# Mutating an antibody Fv against the MI domain of CWC22

The surface covered by this antibody is mostly helical, with a short loop in which a methionine lies between serines. Nonpolar side chains share the site with lysines, glutamates and backbone groups available for hydrogen bonding. It belongs to the MI domain of pre-mRNA-splicing factor CWC22 from Debaryomyces hansenii.

Target sequence: NYQKTVYLTVMSSMSSDEAVHKLIKLNFKKSNEEKYKNNEILVDMIIKCCSQEKTYSKYYGVIGEKLCSMNKSWHTIFIDTFKKYYSTIHQFETNSLRNIGKFFGHLFASDKLAIERSWNVIR

Starting Fv: VH: QVQLVQSGAEVKKPGASVKVSCKASGYDFIKYLMNWVRQAPRQGLEWMGMIIIHNGETRYAQKFKDRVTMTRDTSTSTVYMELSSLRSEDTAVYYCARQPLRPQGFALDYWGQGTLVTVSS VL: DIVMTQTPLSLSVTPGQPASISCRSSESLEGSDYPIRLYWYLHKPGQPPQLLIYLVSNRASGVPDRFSGSGSGTDFTLKISRVEAEDVGVYYCMQATKYPFTFGGGTKVEIK

Computed backbone of the complex, before any changes:
Amino acid sequence: NYQKTVYLTVMSSMSSDEAVHKLIKLNFKKSNEEKYKNNEILVDMIIKCCSQEKTYSKYYGVIGEKLCSMNKSWHTIFIDTFKKYYSTIHQFETNSLRNIGKFFGHLFASDKLAIERSWNVIR
Amino acid sequence: QVQLVQSGAEVKKPGASVKVSCKASGYDFIKYLMNWVRQAPRQGLEWMGMIIIHNGETRYAQKFKDRVTMTRDTSTSTVYMELSSLRSEDTAVYYCARQPLRPQGFALDYWGQGTLVTVSS
Amino acid sequence: DIVMTQTPLSLSVTPGQPASISCRSSESLEGSDYPIRLYWYLHKPGQPPQLLIYLVSNRASGVPDRFSGSGSGTDFTLKISRVEAEDVGVYYCMQATKYPFTFGGGTKVEIK
Repeated sequence: NYQKTVYLTVMSSMSSDEAVHKLIKLNFKKSNEEKYKNNEILVDMIIKCCSQEKTYSKYYGVIGEKLCSMNKSWHTIFIDTFKKYYSTIHQFETNSLRNIGKFFGHLFASDKLAIERSWNVIR
Repeated sequence: QVQLVQSGAEVKKPGASVKVSCKASGYDFIKYLMNWVRQAPRQGLEWMGMIIIHNGETRYAQKFKDRVTMTRDTSTSTVYMELSSLRSEDTAVYYCARQPLRPQGFALDYWGQGTLVTVSS
Repeated sequence: DIVMTQTPLSLSVTPGQPASISCRSSESLEGSDYPIRLYWYLHKPGQPPQLLIYLVSNRASGVPDRFSGSGSGTDFTLKISRVEAEDVGVYYCMQATKYPFTFGGGTKVEIK
């Protein structure tokens, strides 16, 4: 299914550029509505792959950075996903939480993702 | 428990083709890639290409691009490498080698026993 | 293609003594978003090659701790702290930074 295809694409690519190229092509001919829904799943899968690593790999952050740079819809999806993960933070094991935190930390530090109001609330 | 078992030795004439098989067991076949590497007499190891088992996507070294075809059969957990227009310099032992997913990178972690292909007139 | 150059071509080592094998790449193997993809394999007589070290310095499963790898940029080293009879074979480095994957020419290790 789509989730498995995203997983294998992320895990078999030689570089973040290759991964992003292949991931974008998965939905090339889809409608805008279907594309958006699939991209929500795609972002969730990237973070899931990242969270399952022993330690954080910036491979994942660079993928996120490149996607966020492409257009506003990706930015919106990443922000919504951040809020979702934050609201369920108590459900994650320590290692997963560390990797997820580093992933979003990478994106915020790169200036490709901004969530000023939500970030102020978290502090 | 990971095993890669290759087909037996072959003797071929120049201009012929050879198809070497590599049967995988002991792991989830579709979650890996398979590489082919050969070693000619008195020479080192030479990477020929790879196949992504899940979707069949291949990448070949430029040297072999027009002569090599790699395929897989997920129902039998078997990978095939076919080399056409054989020349005497293609005499070599041909190995299949498994490649795990990230984060281990692109290591060739388990190798088949090798298949000797001899090309002689 | 990235050319991998190994030295020496052969080593004759007294059992229990250290051995060191050098591998140099024609261009840097450093990457901005991935670890250095440099690997070592041992090809023992009568056996297929086996993975020894992955990602420069990590020992593969079952590999004794007398084997260690190090390096960065273009220069990489495999060390065997105390060579044993079972370590005889040809050692190869491999890069997987770019296709095609390329191997060093090999270093034959023998016991005196």

Binder residues carry the prefix H: or L: for the heavy or light chain, and target residues have none. Numbering is sequential along each chain and follows no antibody scheme. All structures and binding effects here are computed, not measured.

At the start, the target's loop residue M14 meets H:F106, L:R37, L:Y99 and L:F101. Nearby, H:L101 and H:R102 lie against M11, and H:H54 against L8. H:E57 forms a salt bridge with K22, while L:D33 hydrogen-bonds to S16.

## Trial 1: H:R102->W and L:S32->Y

With H:R102->W and L:S32->Y, predicted binding is about the same. In CDR-H3, tryptophan covers M11 and Y59 as arginine does, and its backbone hydrogen-bonds to that of M11. In CDR-L1, tyrosine trades a backbone hydrogen bond to K58 for packing against K58 and V62. The rings seem to fit without net benefit, and the starting design stays.

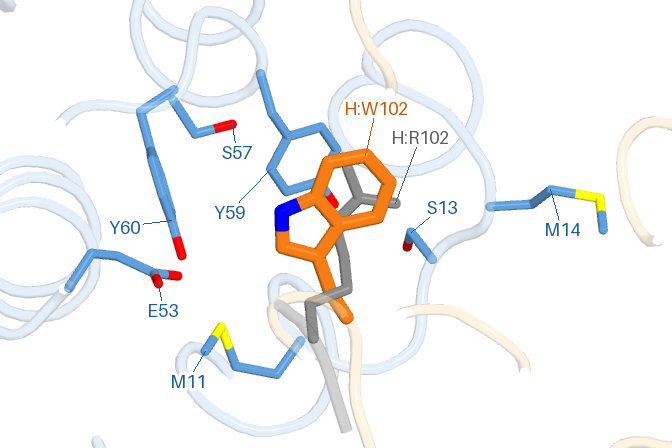
H:R102->W near M11, M14 and Y59, with the old side chain gray, the new one orange and target residues blue. Throughout, dashed lines are the polar contacts of just the one model drawn; some don't hold up in repeat predictions, and the text doesn't count them.

## Trial 2: L:G31->A and L:A96->I

The pair L:G31->A and L:A96->I is predicted to stabilize the complex. The CDR-L1 position has no lasting target contact before or after, and the CDR-L3 isoleucine, like the alanine, only grazes M14. Elsewhere, H:R102 gains hydrogen bonds to the backbone of S13 and M14, and H:P103 meets M11, while L:S32 loses its bond to K58 and L:Y99 eases off M14. The benefit may come indirectly from loop shape, and neither mutation can be credited alone. Both are carried forward.

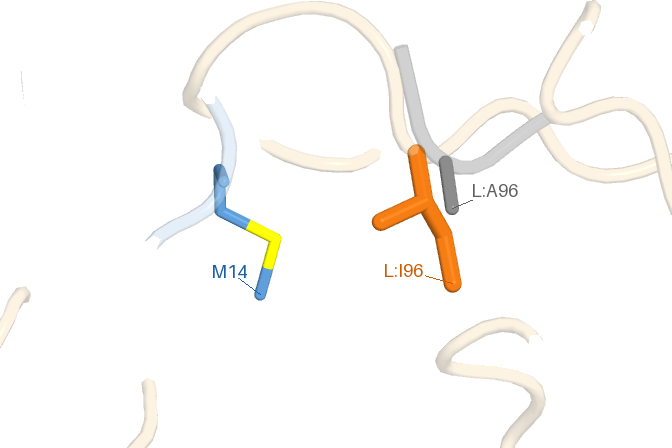
L:A96->I beside target residue M14.

## Trial 3: H:R102->V

H:R102->V makes predicted binding much weaker. Valine keeps the backbone bond with M11 and touches M14, but gives up arginine's packing against M11 and Y59 and its bonds to the S13 and M14 backbone. The binder shifts, and the H:E57 salt bridge to K22 breaks. A nonpolar side chain that branches next to the backbone may fit this spot poorly. Arginine stays.

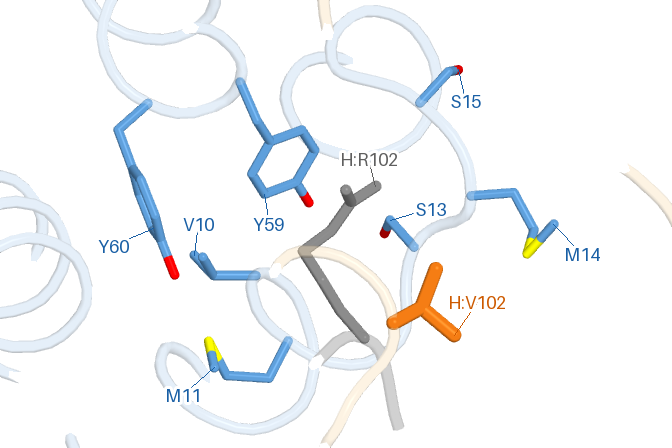
H:R102->V with target residues M11, S13, M14 and Y59.

## Trial 4: H:K31->I and H:L33->N

Together, H:K31->I and H:L33->N leave predicted binding essentially unchanged. Within CDR-H1, isoleucine rests against L8, which lysine only brushes, while asparagine loses leucine's faint contact with S12 and M14. H:R59 gains a salt bridge to E18, but it also nears the like-charged K22, and some packing around the target loop is lost. Gains and losses may cancel, and neither mutation is kept.

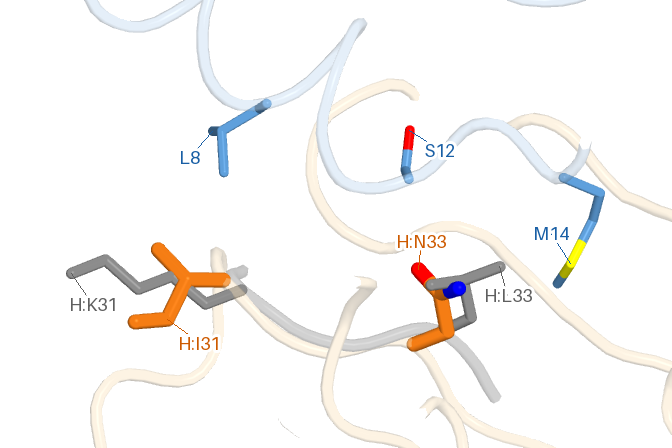
H:K31->I and H:L33->N with target residues L8, S12 and M14.

## Trial 5: H:L33->N

On its own, H:L33->N has little effect on predicted binding. Asparagine stays at the margin of S12, and H:H54 gains a hydrogen bond to that serine, while some packing at M11 and M14 disappears. The leucine's light touch appears dispensable, but replacing it brings no advantage. The best design so far stands.

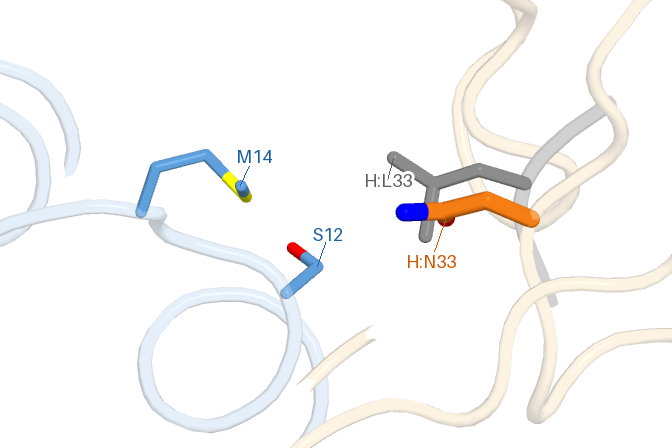
H:L33->N near target residues S12 and M14.

## Trial 6: H:K31->I and L:R37->L

Combining H:K31->I with L:R37->L gives roughly equal predicted binding. Isoleucine again meets L8. In CDR-L1, leucine cannot supply arginine's hydrogen bond to the M14 backbone and hardly reaches that residue. However, L:I96 and L:Y99 close in on M14, and L:Y99 bonds to E18, which may compensate. The pair is set aside.

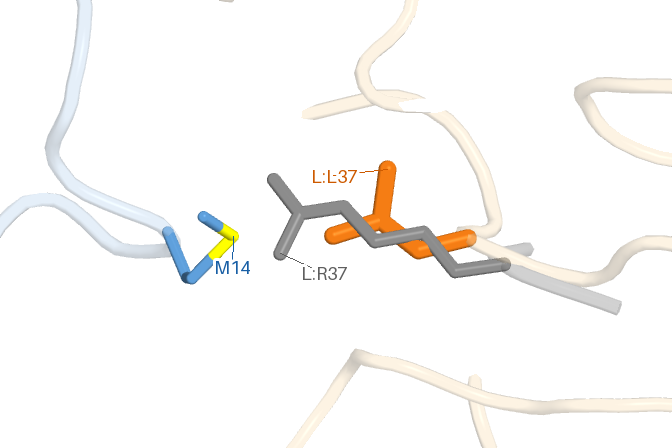
L:R37->L beside target residue M14.

## Trial 7: H:R102->S

After H:R102->S, predicted binding is about level with the best design so far. Serine replaces arginine's contacts at M11, S13, M14 and Y59 with a hydrogen bond to E53. The binder moves, bringing H:H54 to K4 and H:N55 to L8 while H:F106 leaves S12 and M14. The contacts do not readily explain why so much loss is tolerated. Serine is not adopted.

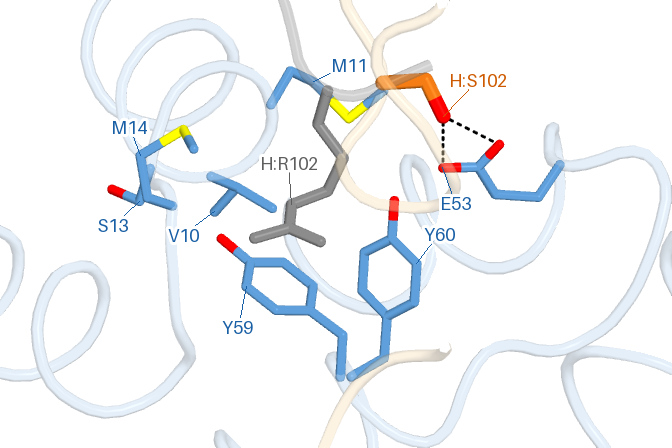
H:R102->S with target residues M11, M14, E53 and Y59.

## Trial 8: L:T97->N

L:T97->N is predicted to destabilize the complex slightly. Neither residue at this CDR-L3 position makes a persistent target contact, and the neighbouring L:I96 and L:Y99 actually gain packing against M14. The contacts leave the small penalty unexplained, and threonine is retained.

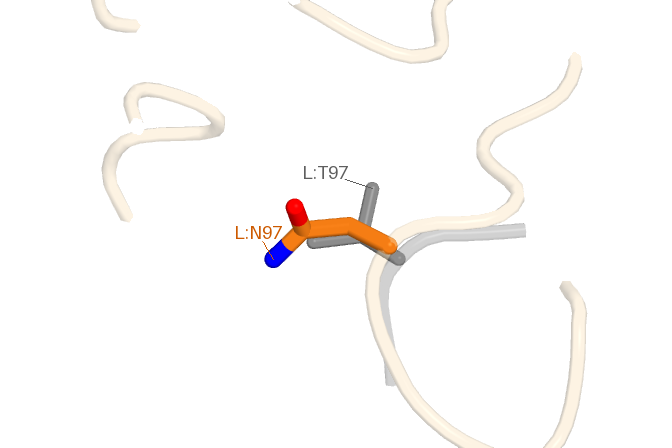
L:T97->N, with no target residue close enough to be drawn.

## Trial 9: H:I30->E and L:S32->W

With H:I30->E and L:S32->W, predicted binding is a little weaker. Glutamate in CDR-H1 loses isoleucine's glancing contact with K4 and L8. Tryptophan lies against V62, whereas serine only skims K58. Either the new charge or the added bulk could carry a cost, and the trial cannot separate them. Both are dropped.

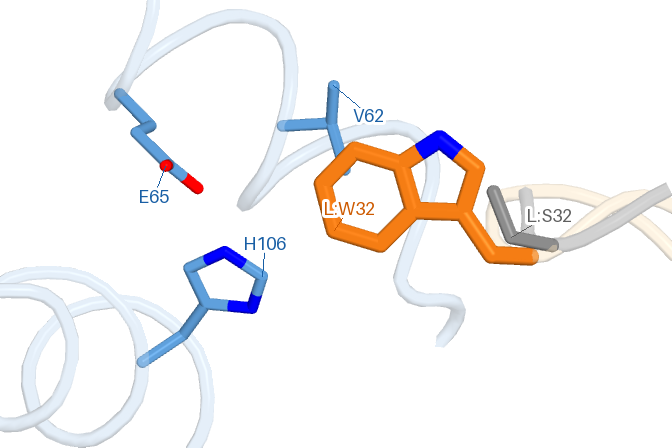
L:S32->W near the target's V62, E65 and H106.

## Trial 10: H:H54->N and L:D33->A

The mutations H:H54->N and L:D33->A are predicted to destabilize the complex greatly. In CDR-H2, asparagine maintains contact with L8 and adds a hydrogen bond to K4. In CDR-L1, alanine loses aspartate's bonds to the side chain and backbone of S16, instead touching V62 and making a backbone bond with Y59.

The binder changes position, and H:R102 loses its hold on M11 and S13. Removing a polar anchor at S16 is a plausible cause, although the heavy-chain mutation may contribute. Neither goes forward.

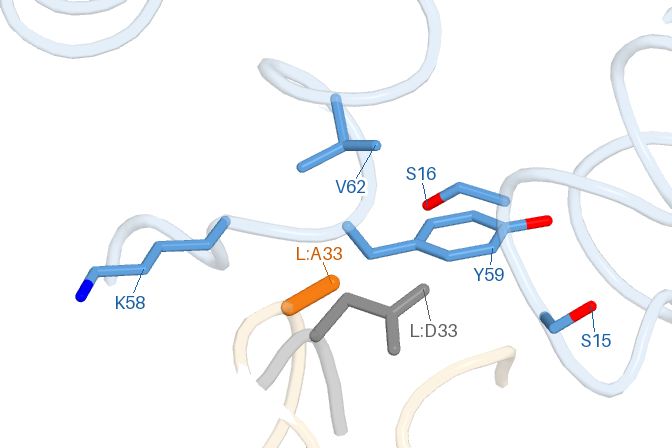
L:D33->A with target residues S16, Y59 and V62.

## Trial 11: L:I96->L and L:Y99->R

L:I96->L with L:Y99->R gives weaker predicted binding. Leucine remains at the fringe of M14, and arginine makes fuller contact with it than tyrosine does. Yet the binder is displaced, separating H:R102 from M11 and H:E57 from K22. A local gain in CDR-L3 seems to be outweighed by losses on the heavy chain, and the pair is discarded.

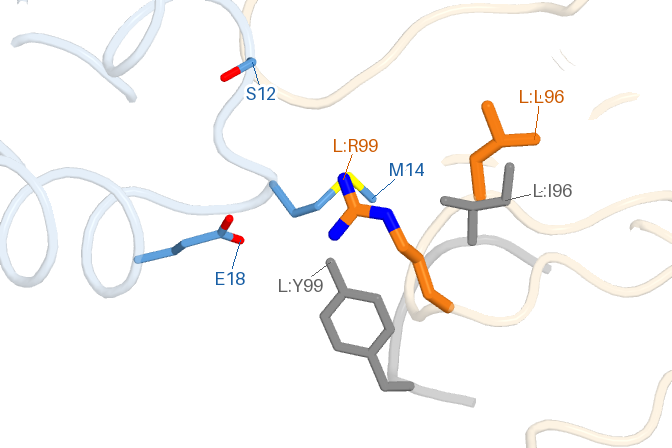
L:Y99->R and L:I96->L with target residues S12, M14 and E18.

## Trial 12: H:H54->L and L:R37->W

With H:H54->L and L:R37->W, predicted binding is slightly stronger. Leucine takes over histidine's contact with L8, offering a wholly nonpolar partner. Tryptophan preserves both the packing against M14 and the bond to its backbone, as suits a broad ring bearing an NH donor. In addition, H:F106 reaches S13, L:I96 settles against M14 and L:Y99 bonds to E18. The share of each mutation is unknown, and both enter the best design so far.

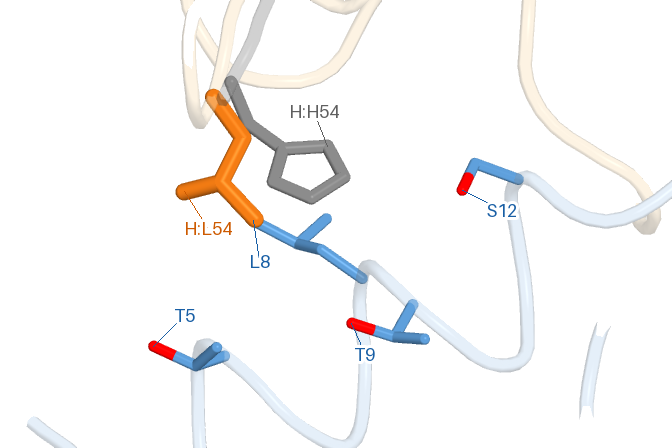
H:H54->L with target residues T5, L8, T9 and S12.

## Trial 13: H:L54->F

H:L54->F is predicted to stabilize the complex. Phenylalanine lies against L8 just as leucine does, and the only new contact is packing between L:D33 and S16. Because this mutation comes alone, the gain is its own. A reasonable inference is that a large nonpolar ring covers the helix surface around L8 more fully. Phenylalanine is carried forward.

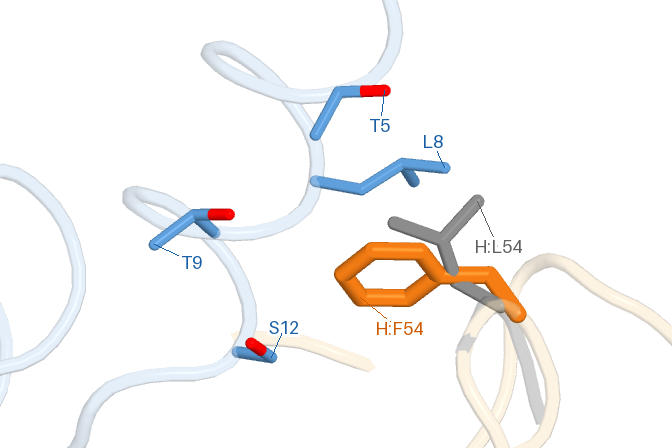
H:L54->F with target residues T5, L8, T9 and S12.

## Trial 14: H:R102->S and L:I96->M

Pairing H:R102->S with L:I96->M makes predicted binding far weaker. Beforehand, arginine engages M11, S13, M14 and Y59, and isoleucine touches M14. Afterwards, the binder cannot be placed reliably, so no new contacts can be described. Serine alone is tolerated in trial 7, so the penalty may reflect the methionine, the combination or the mutations adopted since. Neither change is kept.

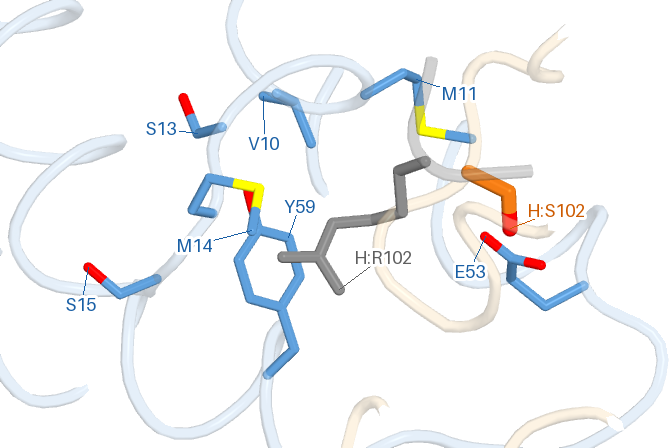
H:R102->S with target residues M11, S13, M14 and Y59.

## Trial 15: H:R102->S and L:Y34->I

H:R102->S together with L:Y34->I is predicted to destabilize the complex severely. Serine hydrogen-bonds to the M11 backbone but lacks arginine's packing and its bonds to S13 and M14. In CDR-L1, tyrosine's contact with S15 gives way to isoleucine's tenuous approach to M14, S15 and Y59. L:W37 also loses its packing against M14. Loosening both chains' grip on the same target loop may explain the size of the loss. The best design so far is unchanged.

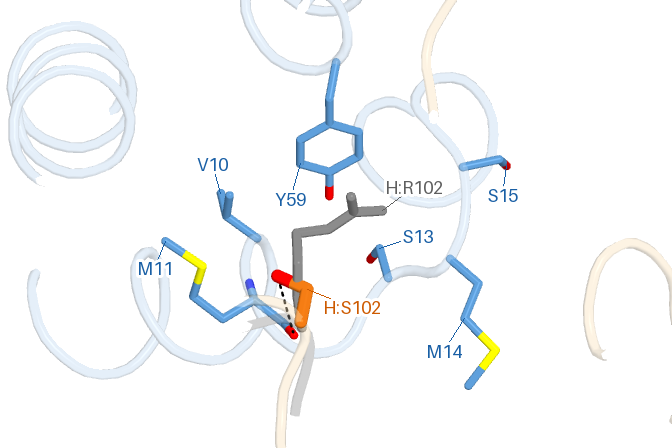
H:R102->S near target residues M11, M14, S15 and Y59.

## Trial 16: H:R102->I

With H:R102->I alone, predicted binding is much weaker. Isoleucine retains the backbone bond and packing at M11, but neither reaches Y59 nor bonds to S13 and M14. H:F106 and L:W37 also lose packing at the target loop. Like valine, isoleucine is nonpolar and branched at its beta carbon, which supports the idea that this type of side chain is unsuitable here. Arginine remains.

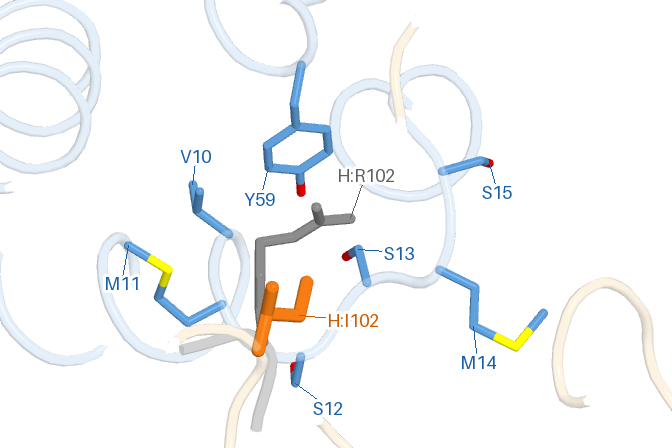
H:R102->I with target residues M11, S13, M14 and Y59.

## Trial 17: L:D33->Q

L:D33->Q makes no appreciable difference to predicted binding. Glutamine gives up aspartate's contacts with S16, keeps those with Y59 and V62, and adds a backbone hydrogen bond to S57. Elsewhere, L:W37 loses its bond to M14, while H:F54 reaches T9 and H:E57 pairs with K22. The S16 bonds thus appear replaceable in this design, though the mutation is not adopted.

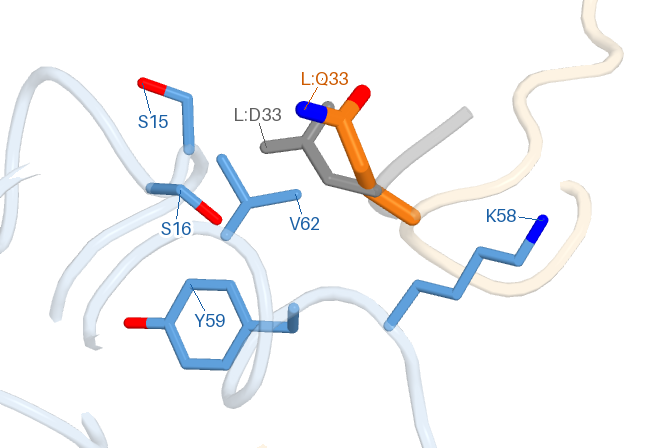
L:D33->Q with target residues S16, Y59 and V62.

## Trial 18: H:L101->G and H:R102->S

The adjacent mutations H:L101->G and H:R102->S weaken predicted binding sharply. They remove the leucine that covers M11 and S12 along with the arginine that spans M11, Y59 and the target loop. No dependable model of the complex emerges. Lost side-chain surface and a more flexible CDR-H3 are possible causes, and both mutations are rejected.

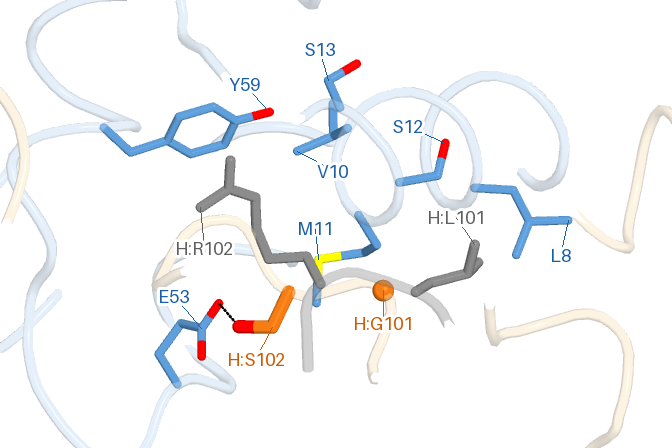
H:R102->S and H:L101->G with target residues M11, S12, S13 and Y59.

## Trial 19: H:P100->D and H:L101->R

After H:P100->D and H:L101->R, predicted binding is much as before. Neither proline nor aspartate holds a target contact. Arginine preserves leucine's packing against M11, presumably through its hydrocarbon stem, but not that against S12. H:F54 gains contact with T5 and T9, while H:P103 leaves M11 and L:Y99 loses its bond to E18. The exchange appears even, and the pair is not kept.

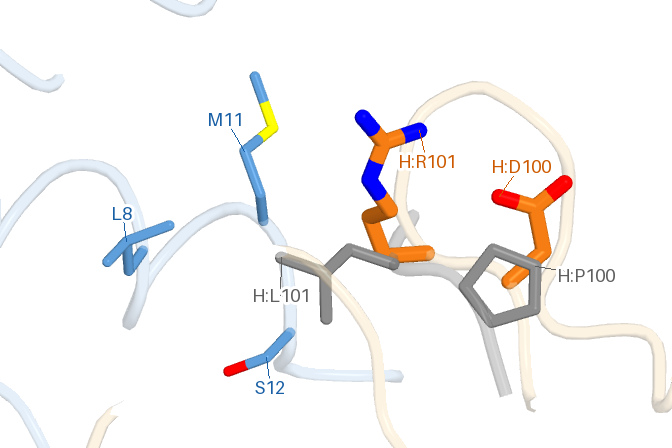
H:L101->R and H:P100->D with target residues L8, M11 and S12.

## The design with H:H54->F, L:G31->A, L:R37->W and L:A96->I

The best design overall comes from trial 13, which builds on trials 2 and 12. Its predicted binding is far stronger than that of the starting Fv, and its interface is modelled with confidence.

Final Fv: VH: QVQLVQSGAEVKKPGASVKVSCKASGYDFIKYLMNWVRQAPRQGLEWMGMIIIFNGETRYAQKFKDRVTMTRDTSTSTVYMELSSLRSEDTAVYYCARQPLRPQGFALDYWGQGTLVTVSS VL: DIVMTQTPLSLSVTPGQPASISCRSSESLEASDYPIWLYWYLHKPGQPPQLLIYLVSNRASGVPDRFSGSGSGTDFTLKISRVEAEDVGVYYCMQITKYPFTFGGGTKVEIK

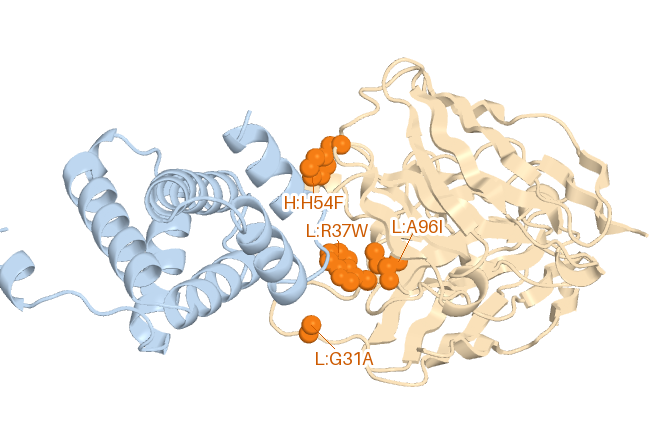
The whole final complex, with the target pale blue, the binder pale orange and side chains that differ from the start as orange spheres.

## What this target wants from a binder

The predictions favor a binder that surrounds M14 with nonpolar side chains while hydrogen-bonding to the backbone of its loop. H:F106, L:F101, L:I96 and L:W37 provide that enclosure, although the last two are only shown to help as parts of paired mutations. Against L8, the favored residue is the large nonpolar ring of H:F54, the one gain traced to a single mutation.

At M11 and Y59, the predictions support keeping H:R102, which combines a long packing surface with donors that reach the S13 and M14 backbone. Tryptophan, in a paired mutation, and serine are tolerated there in earlier designs without improving them. Next door, H:L101 suits a side chain long enough to cover M11. Around the edge, L:Y34 rests against S15, L:Y99 bonds to E18, and L:D33 supplies polar contacts, with glutamine serving about equally well.

The predictions argue most clearly against valine or isoleucine in place of H:R102, and against serine there combined with changes to other residues that grip M11 through S15. They also disfavor H:H54->N with L:D33->A, and L:I96->L with L:Y99->R. Both pairs create new local contacts while pulling H:R102 away from M11.